A nanobody against a Streptomyces glycoside hydrolase

The binder covers a surface built from a strand near the start of the target chain, a helix, and loops rich in aromatic side chains. The target is a family 113 glycoside hydrolase from Streptomyces.

Target sequence: MDVIGIDAYWPLSEAPTRDTARLRRAWQPIRQELAAFARAQDRRVLFTEAGYVSQRGATTAPYSWTVSREPAPDEQAAAYRALLDSFTGRDWWAGVCWWMWDDWPDSGETPARLAYTPHGKPAEAVLREKWGAAQGTR

Starting nanobody: EVQLVESGGGLVQAGGSLGLSCSASGLTSISHQMGWYRQAPGKQREFVARIFLQTNTQYADTVKGRFTISRDNAKNTVYLQMNSLKPEDTAVYYCSSRRGPRRDYWGQGTLVTVSS

Predicted starting complex, target first:
Amino acid sequence: MDVIGIDAYWPLSEAPTRDTARLRRAWQPIRQELAAFARAQDRRVLFTEAGYVSQRGATTAPYSWTVSREPAPDEQAAAYRALLDSFTGRDWWAGVCWWMWDDWPDSGETPARLAYTPHGKPAEAVLREKWGAAQGTR
Amino acid sequence: EVQLVESGGGLVQAGGSLGLSCSASGLTSISHQMGWYRQAPGKQREFVARIFLQTNTQYADTVKGRFTISRDNAKNTVYLQMNSLKPEDTAVYYCSSRRGPRRDYWGQGTLVTVSS
Repeated sequence: MDVIGIDAYWPLSEAPTRDTARLRRAWQPIRQELAAFARAQDRRVLFTEAGYVSQRGATTAPYSWTVSREPAPDEQAAAYRALLDSFTGRDWWAGVCWWMWDDWPDSGETPARLAYTPHGKPAEAVLREKWGAAQGTR
Repeated sequence: EVQLVESGGGLVQAGGSLGLSCSASGLTSISHQMGWYRQAPGKQREFVARIFLQTNTQYADTVKGRFTISRDNAKNTVYLQMNSLKPEDTAVYYCSSRRGPRRDYWGQGTLVTVSS
């Protein structure tokens, strides 16, 4: 299978939000560009990385490890859902590899409740809903 | 290891044009975002331009209308076409690739000197 890998950390908002519909709307122009890109290359697109910290503001700067010190697992979950709603089922989209499920070697500045892992947070339930229990998460 | 290498810098007269390129190696995927920054002597590094996948671009106000960023994702290369250059554009120009958490990559820089 010939795929193009993209590290998919596009900002989706200018302010913190857990409004999944707003996040899906932000994906629309990005998705349109990606569809055109996949068509022009005659290849599918794999999000080789994507992720959101469980911090308030994660949707404004998904590439940032330290957006805020305010827990926001619902913002993380909304971002997970918006991404999966926007891309699942499109024949040119090969999937996503979430950053990151496993423990991060962090000396205490970013505790797990503020980290990228969706484990034990509402985002984990989103993953199970979208892909079913038999498939698990990455 | 990921490496970004800028090229195309040099000396040019005011009003002239120069094209910069930046080649990325050691990558297995493309970045959602690549960009150009610059640093003049004695000043802080400043944003110049960024490009998301292919068509979504952003520019600093000081370069809008004069500079154009583009990229070739098949070659992992980003370009900066600089027209109508001014002495104030003199700086070391740095290519950047923001790939994800703790993985911001920078080139070594290429010097652009614009003489009056």

All structures here are modelled, so every effect on binding is a prediction rather than a measurement. Numbering runs sequentially along each chain, without an antibody scheme. Mutated residues belong to the binder, and the residues they touch belong to the target. The parent is the best design so far.

Problem. Design 1 mutates S to Y at position 29, F to I at 52 and P to Y at 101. In CDR1, S29 hydrogen-bonds to D7; in CDR2, F52 lies against W10 and P11; in CDR3, P101 meets Y9, W99 and Y116. True or false: predicted binding changes very little.

Solution. False; it deteriorates. The new tyrosine at 101 reaches more aromatic rings, but the binder shifts and CDR1 loses backbone hydrogen bonds to G5 and D7, which probably outweighs that gain.

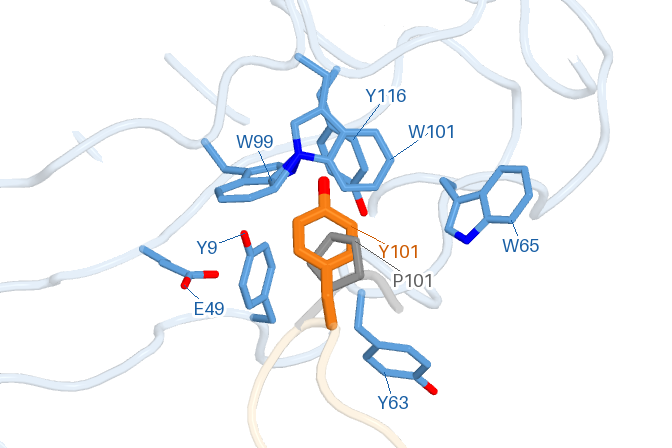
P to Y at 101 beside target Y9, W99 and Y116, with the old side chain gray, the new one orange and target residues blue. Each close-up shows one of several predicted models, with close polar atoms joined by dashes; a bond that most other predictions lack is treated as absent in the text.

Problem. Design 2 mutates I to M at 30, F to G at 52 and G to P at 100. I30 touches I4 and F37, F52 covers W10 and P11, and G100 grazes Y9 and Y63. Is it expected to outperform the parent?

Solution. No; it falls far short, with no reliable placement on the target. Stripping away the ring at 52 is one possible cause.

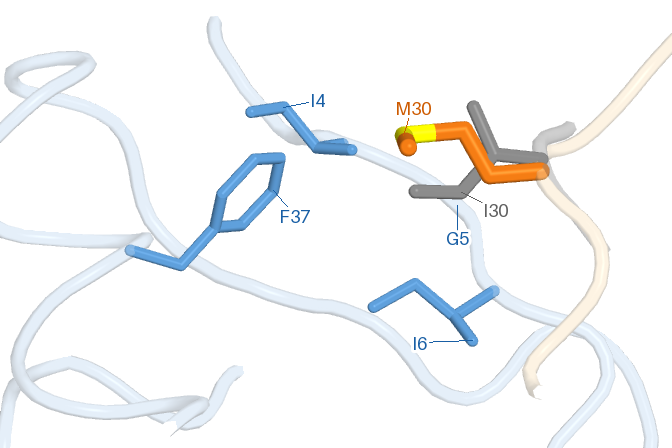
I to M at 30, with target I4, G5, I6 and F37.

Problem. Design 3 mutates I to L at 30, G to L at 100 and R to K at 102. I30 contacts I4 and F37, G100 skims Y9 and Y63, and R102 rests on W65. Does this undermine predicted binding?

Solution. Yes. L30 adds I6 and K102 keeps W65, but L100 presses on E49 and binder P101 leaves W99. Leucine may be a poor neighbor for that carboxylate.

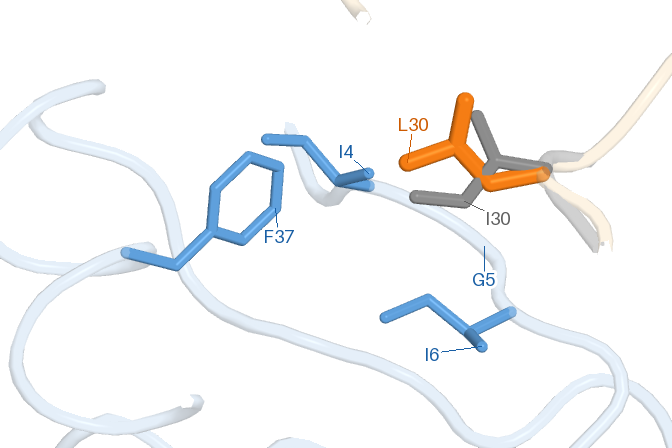
I to L at 30, with target I4, I6 and F37.

Problem. Design 4 mutates F to E at 52, which covers W10 and P11, and T to Y at 55, which hydrogen-bonds to E33. True or false: modelled binding hardly changes.

Solution. False; it deteriorates sharply, and the complex becomes uncertain. A charge probably suits the nonpolar rings badly, though tyrosine may share the blame.

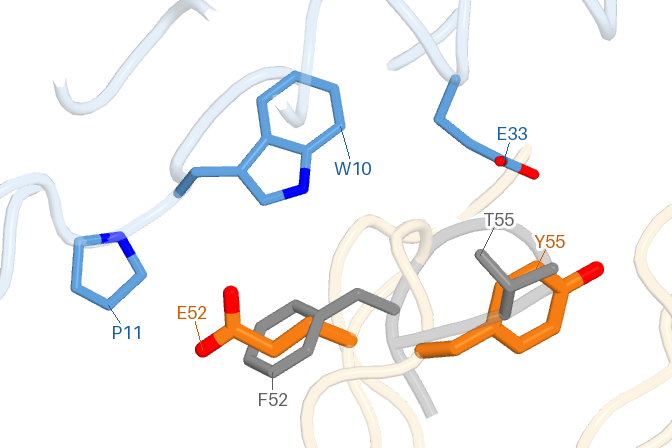
F to E at 52 and T to Y at 55, with target W10, P11 and E33.

Problem. Design 5 mutates S to I at 29, I to P at 30 and N to S at 56. S29 and I30 grip the strand at G5 and D7, while N56 brushes E33. Does it outperform the parent in prediction?

Solution. No; performance is on par. I29 makes no lasting contact and P30 keeps only F37, but S56 hydrogen-bonds to W10. Binder S31 takes over the strand bonds, apparently compensating.

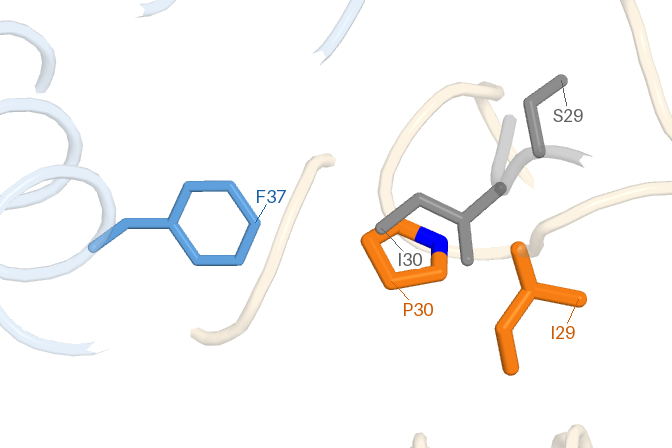
I to P at 30 and S to I at 29 near target F37, with the old binder laid onto the new pose.

Problem. Design 6 mutates F to Y at 52, P to N at 101 and R to F at 102. These touch W10 and P11, the Y9 aromatic cluster, and W65, respectively. Does it undermine the parent's expected binding?

Solution. Yes. F102 keeps W65, but Y52 loses W10, and both N101 and binder H32 give up contacts with Y9. A looser hold on that loop may explain the decline.

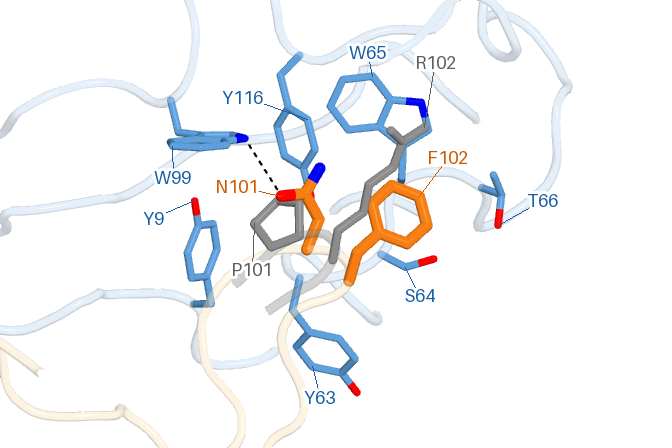
P to N at 101 and R to F at 102, with target Y9, W65, W99 and Y116.

Problem. Design 7 mutates S to N at 31, R to F at 98 and P to E at 101. S31 grazes D7, R98 leans on Y63, and P101 sits among aromatic rings. True or false: predicted binding stays much the same.

Solution. False; it drops steeply, leaving no trustworthy arrangement. Glutamate might be unwelcome among rings and near target E49, but no single mutation is isolated.

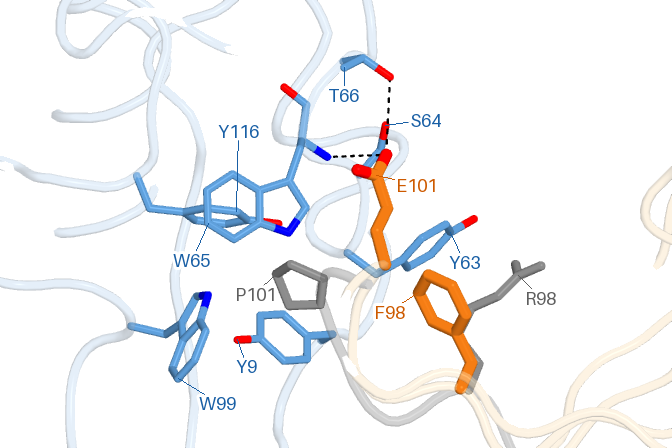
P to E at 101 and R to F at 98, with target Y9, Y63 and W99.

Problem. Design 8 mutates H to L at 32, R to W at 98 and P to L at 101. H32 hydrogen-bonds to D7 and Y9, R98 contacts Y63, and P101 contacts Y9, W99 and Y116. Is it correct that this beats the parent in the model?

Solution. Incorrect; it does far worse. The binder finds no dependable position, so there are no contacts to explain why.

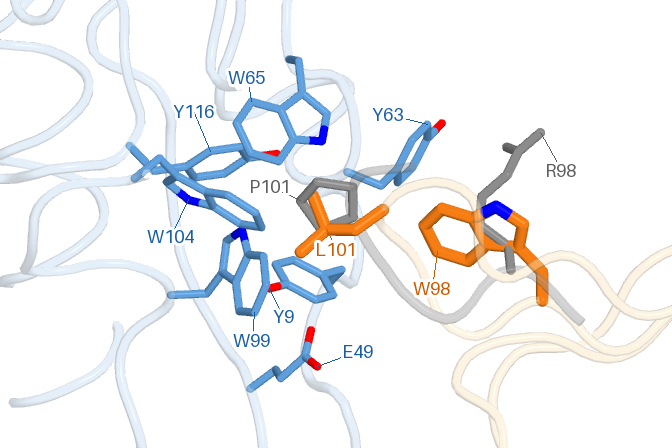
P to L at 101 and R to W at 98, with target Y9, Y63 and W99.

Problem. Design 9 mutates S to R at 29, L to V at 53 and R to S at 102. S29 bonds to D7, L53 lies against helix residues E33, L34 and F37, and R102 touches W65. Does predicted binding suffer?

Solution. Yes. R29 forms salt bridges with D7 and E49, V53 trades E33 for W10, and S102 hydrogen-bonds to W65. These attractive contacts do not explain the loss.

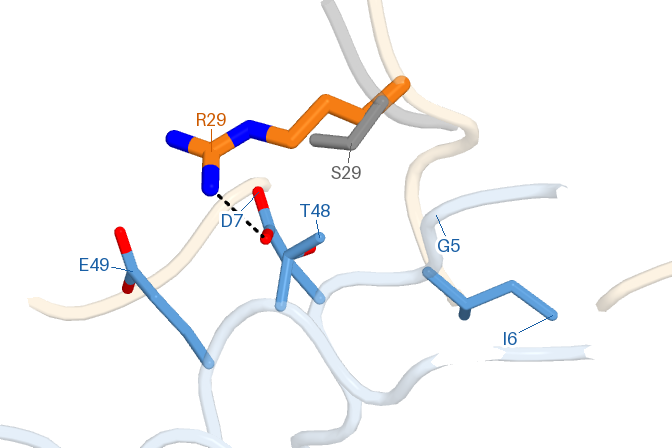
S to R at 29, with target D7, T48 and E49.

Problem. Design 10 mutates T to E at 55, P to Y at 101 and R to G at 103. T55 bonds to E33, P101 occupies the aromatic cluster, and R103 pairs with E49. True or false: expected binding barely moves.

Solution. False; it deteriorates greatly, without a credible docking arrangement. Repulsion between the new glutamate and target E33 may contribute.

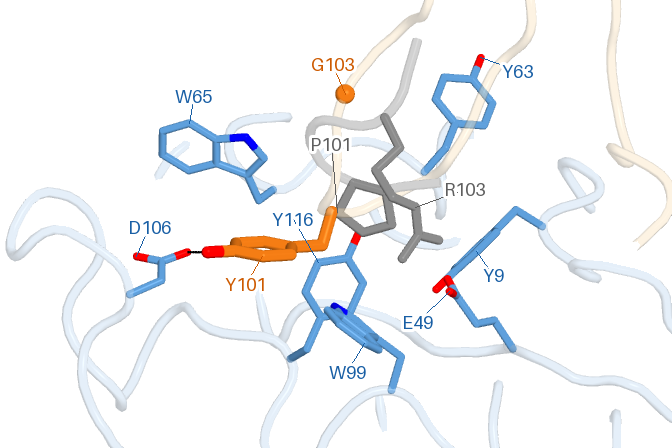
P to Y at 101 and R to G at 103, with target Y9, E49 and W99.

Problem. Design 11 mutates H to L at 32, which bonds to D7 and Y9, and P to A at 101, which touches Y9, W99 and Y116. Is it predicted to outperform the parent?

Solution. Yes, and it becomes the new parent. L32 lies along the stretch from I6 to W10. A101 keeps its aromatic neighbors and adds backbone hydrogen bonds to E49 and W65, plausibly helped by the amide hydrogen that proline lacks. Design 8 also had L32, so leucine alone probably did not sink it.

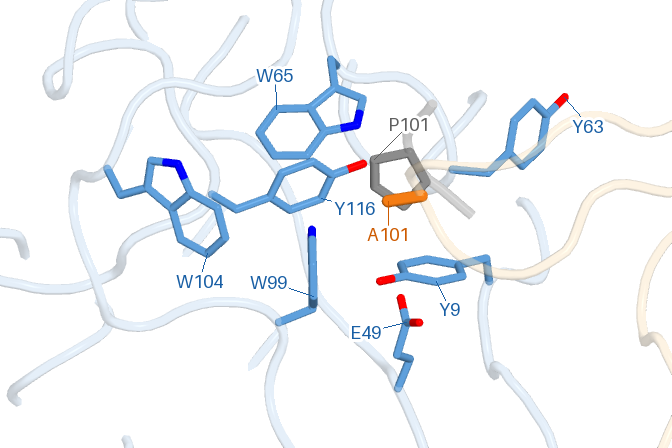
P to A at 101, with target Y9, E49, W65, W99 and Y116.

Problem. Design 12 mutates L back to H at 32, L to P at 53 and Q to V at 54. L32 spans I6 to W10, L53 touches W10, E33 and L34, and Q54's backbone bonds to E33. Does this undermine modelled binding?

Solution. No, it builds on it, and all three mutations carry forward. H32 bonds to D7, P53 meets I6 and bonds to W10 through its backbone, and V54 covers E33, L34 and F37. Binder S31 now pairs with the strand. CDR2 seems to fit better with valine against the helix.

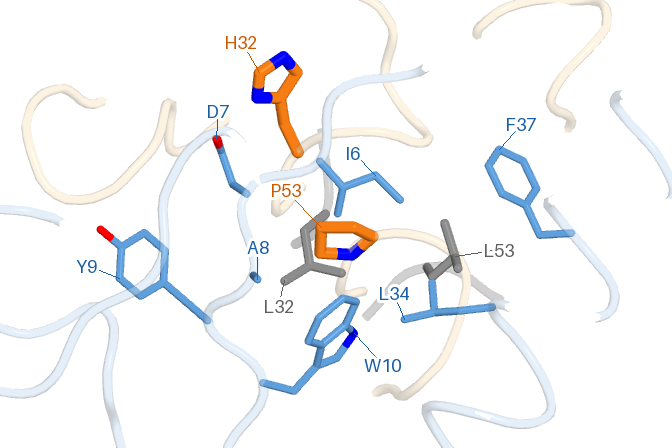
L to H at 32 and L to P at 53, with target I6, D7 and W10.

Problem. Design 13 mutates A to Q at 101, R to G at 103 and D to E at 104. A101 sits in the aromatic cluster; the other two have no persistent contacts in this parent. True or false: predicted binding changes little.

Solution. False; it improves, making this the parent. Q101 retains Y9, W99 and Y116 and adds hydrogen bonds to Y116 and the Y63 backbone. Its long, neutral side chain is the likeliest contributor, although the other mutations could act indirectly.

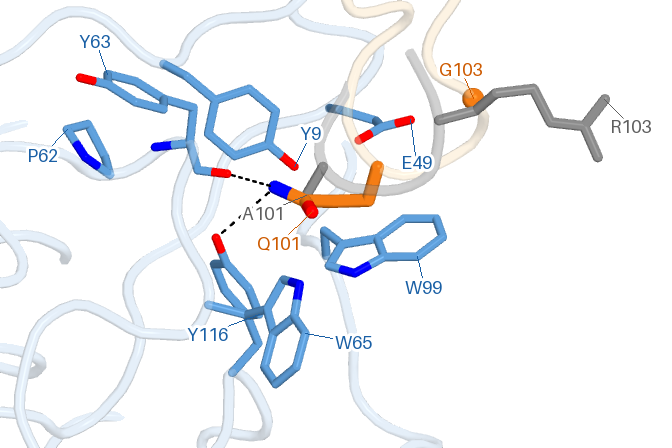
A to Q at 101 and R to G at 103, with target Y9, Y63, W99 and Y116.

Problem. Design 14 mutates Q to R at 58 and R to E at 98. Both original residues hydrogen-bond to Y63. Is it expected to outperform the parent?

Solution. No; it underperforms badly. R58 rests on P11 and E98 makes no stable contact, suggesting that the bonds to Y63 matter.

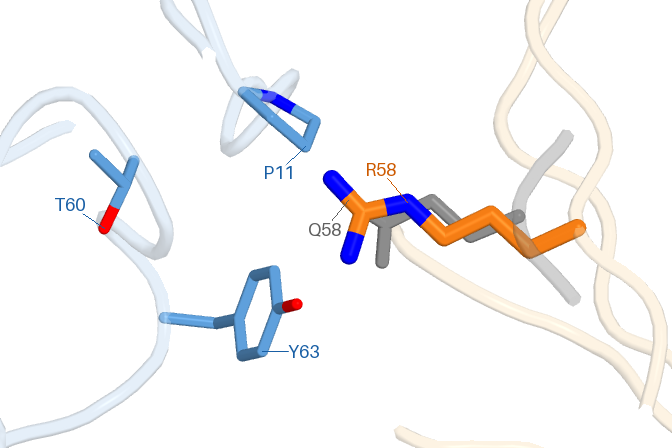
Q to R at 58, with target P11 and Y63.

Problem. Design 15 mutates P to L at 53, N to S at 56 and Q to P at 101. P53 and N56 engage W10, and Q101 bonds to E49, Y63 and Y116. Does it undermine predicted binding?

Solution. Yes, severely. L53 and P101 still pack against the target, but lose those hydrogen bonds, and S56 disengages. The binder shifts and its S31 releases the strand, so packing alone seems insufficient.

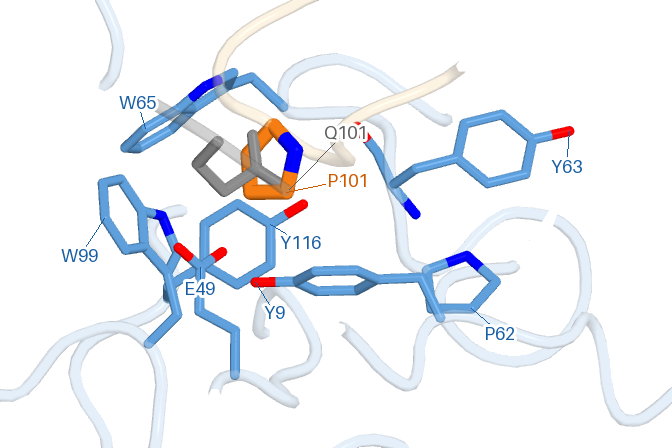
Q to P at 101, with target Y9, Y63, W65, W99 and Y116.

Problem. Design 16 mutates H to Y at 32, T to F at 55 and R to H at 99. H32 bonds to D7, T55 bonds to W10 and touches the helix, and R99 skims D7 and E49. True or false: modelled binding is nearly unchanged.

Solution. False; it deteriorates. H99 remains peripheral, while Y32 and F55 touch D7 and W10 without hydrogen bonds. The larger ring at 55 may also displace binder V54 and N56, which both lose contacts.

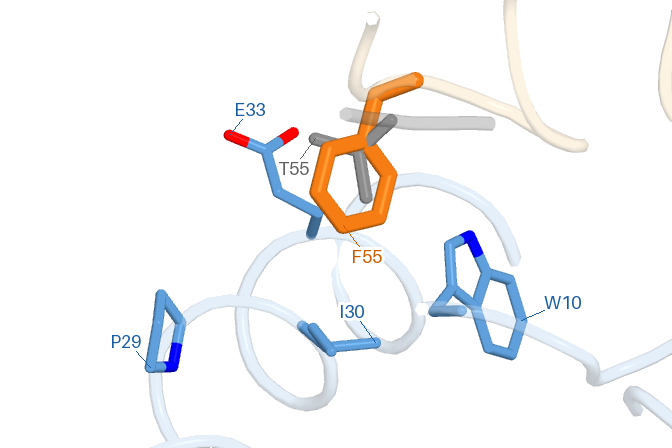
T to F at 55, with target W10, I30 and E33.

Problem. Design 17 mutates H to V at 32, which bonds to D7, and F to Q at 52, which touches W10, P11 and Y63. Does it beat the parent in prediction?

Solution. No; it does much worse. V32 only grazes D7, Q52 misses Y63, and binder R50 and T55 lose hydrogen bonds. Both loops probably lose support.

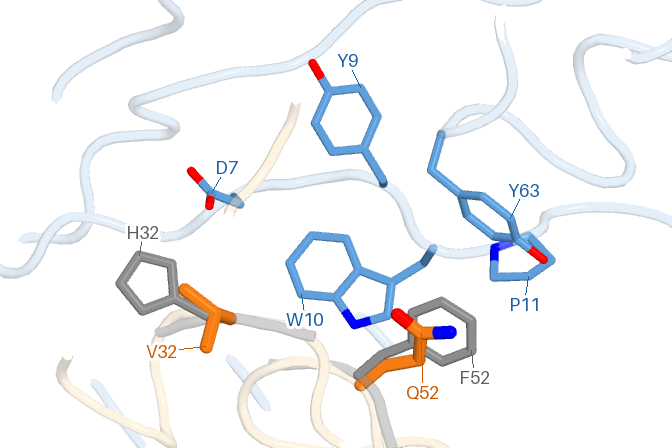
F to Q at 52 and H to V at 32, with target D7, W10, P11 and Y63.

Design 13 is the best overall, with a confidently modelled interface and far better predicted binding than the start. It carries P53, V54, Q101, G103 and E104.

Final nanobody: EVQLVESGGGLVQAGGSLGLSCSASGLTSISHQMGWYRQAPGKQREFVARIFPVTNTQYADTVKGRFTISRDNAKNTVYLQMNSLKPEDTAVYYCSSRRGQRGEYWGQGTLVTVSS

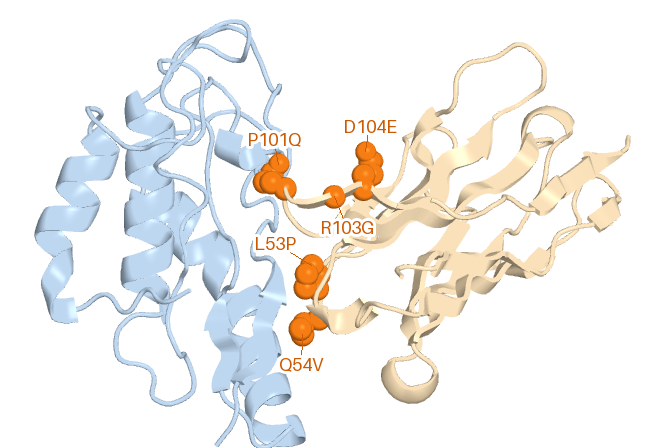
The final complex, target pale blue and binder pale orange, with side chains that differ from the start as orange spheres.

What does this target want? The predictions favor backbone pairing between binder S31 and the target strand, with a hydrogen bond to D7 from position 32. In CDR2, they favor phenylalanine at 52 over W10, P11 and Y63, and compact P53, V54 and T55 against W10 and the helix. Target Y63 takes hydrogen bonds from binder R50, Q58 and R98. Position 101 suits glutamine or alanine, which pack among the aromatic rings while offering backbone bonds, and binder R102 balances the acidic D7 and E49.

The predictions argue against replacing F52 or R98, putting large rings at 55 or 101, and adding glutamate at those positions. These lessons come from combined mutations, so each residue's share remains an inference.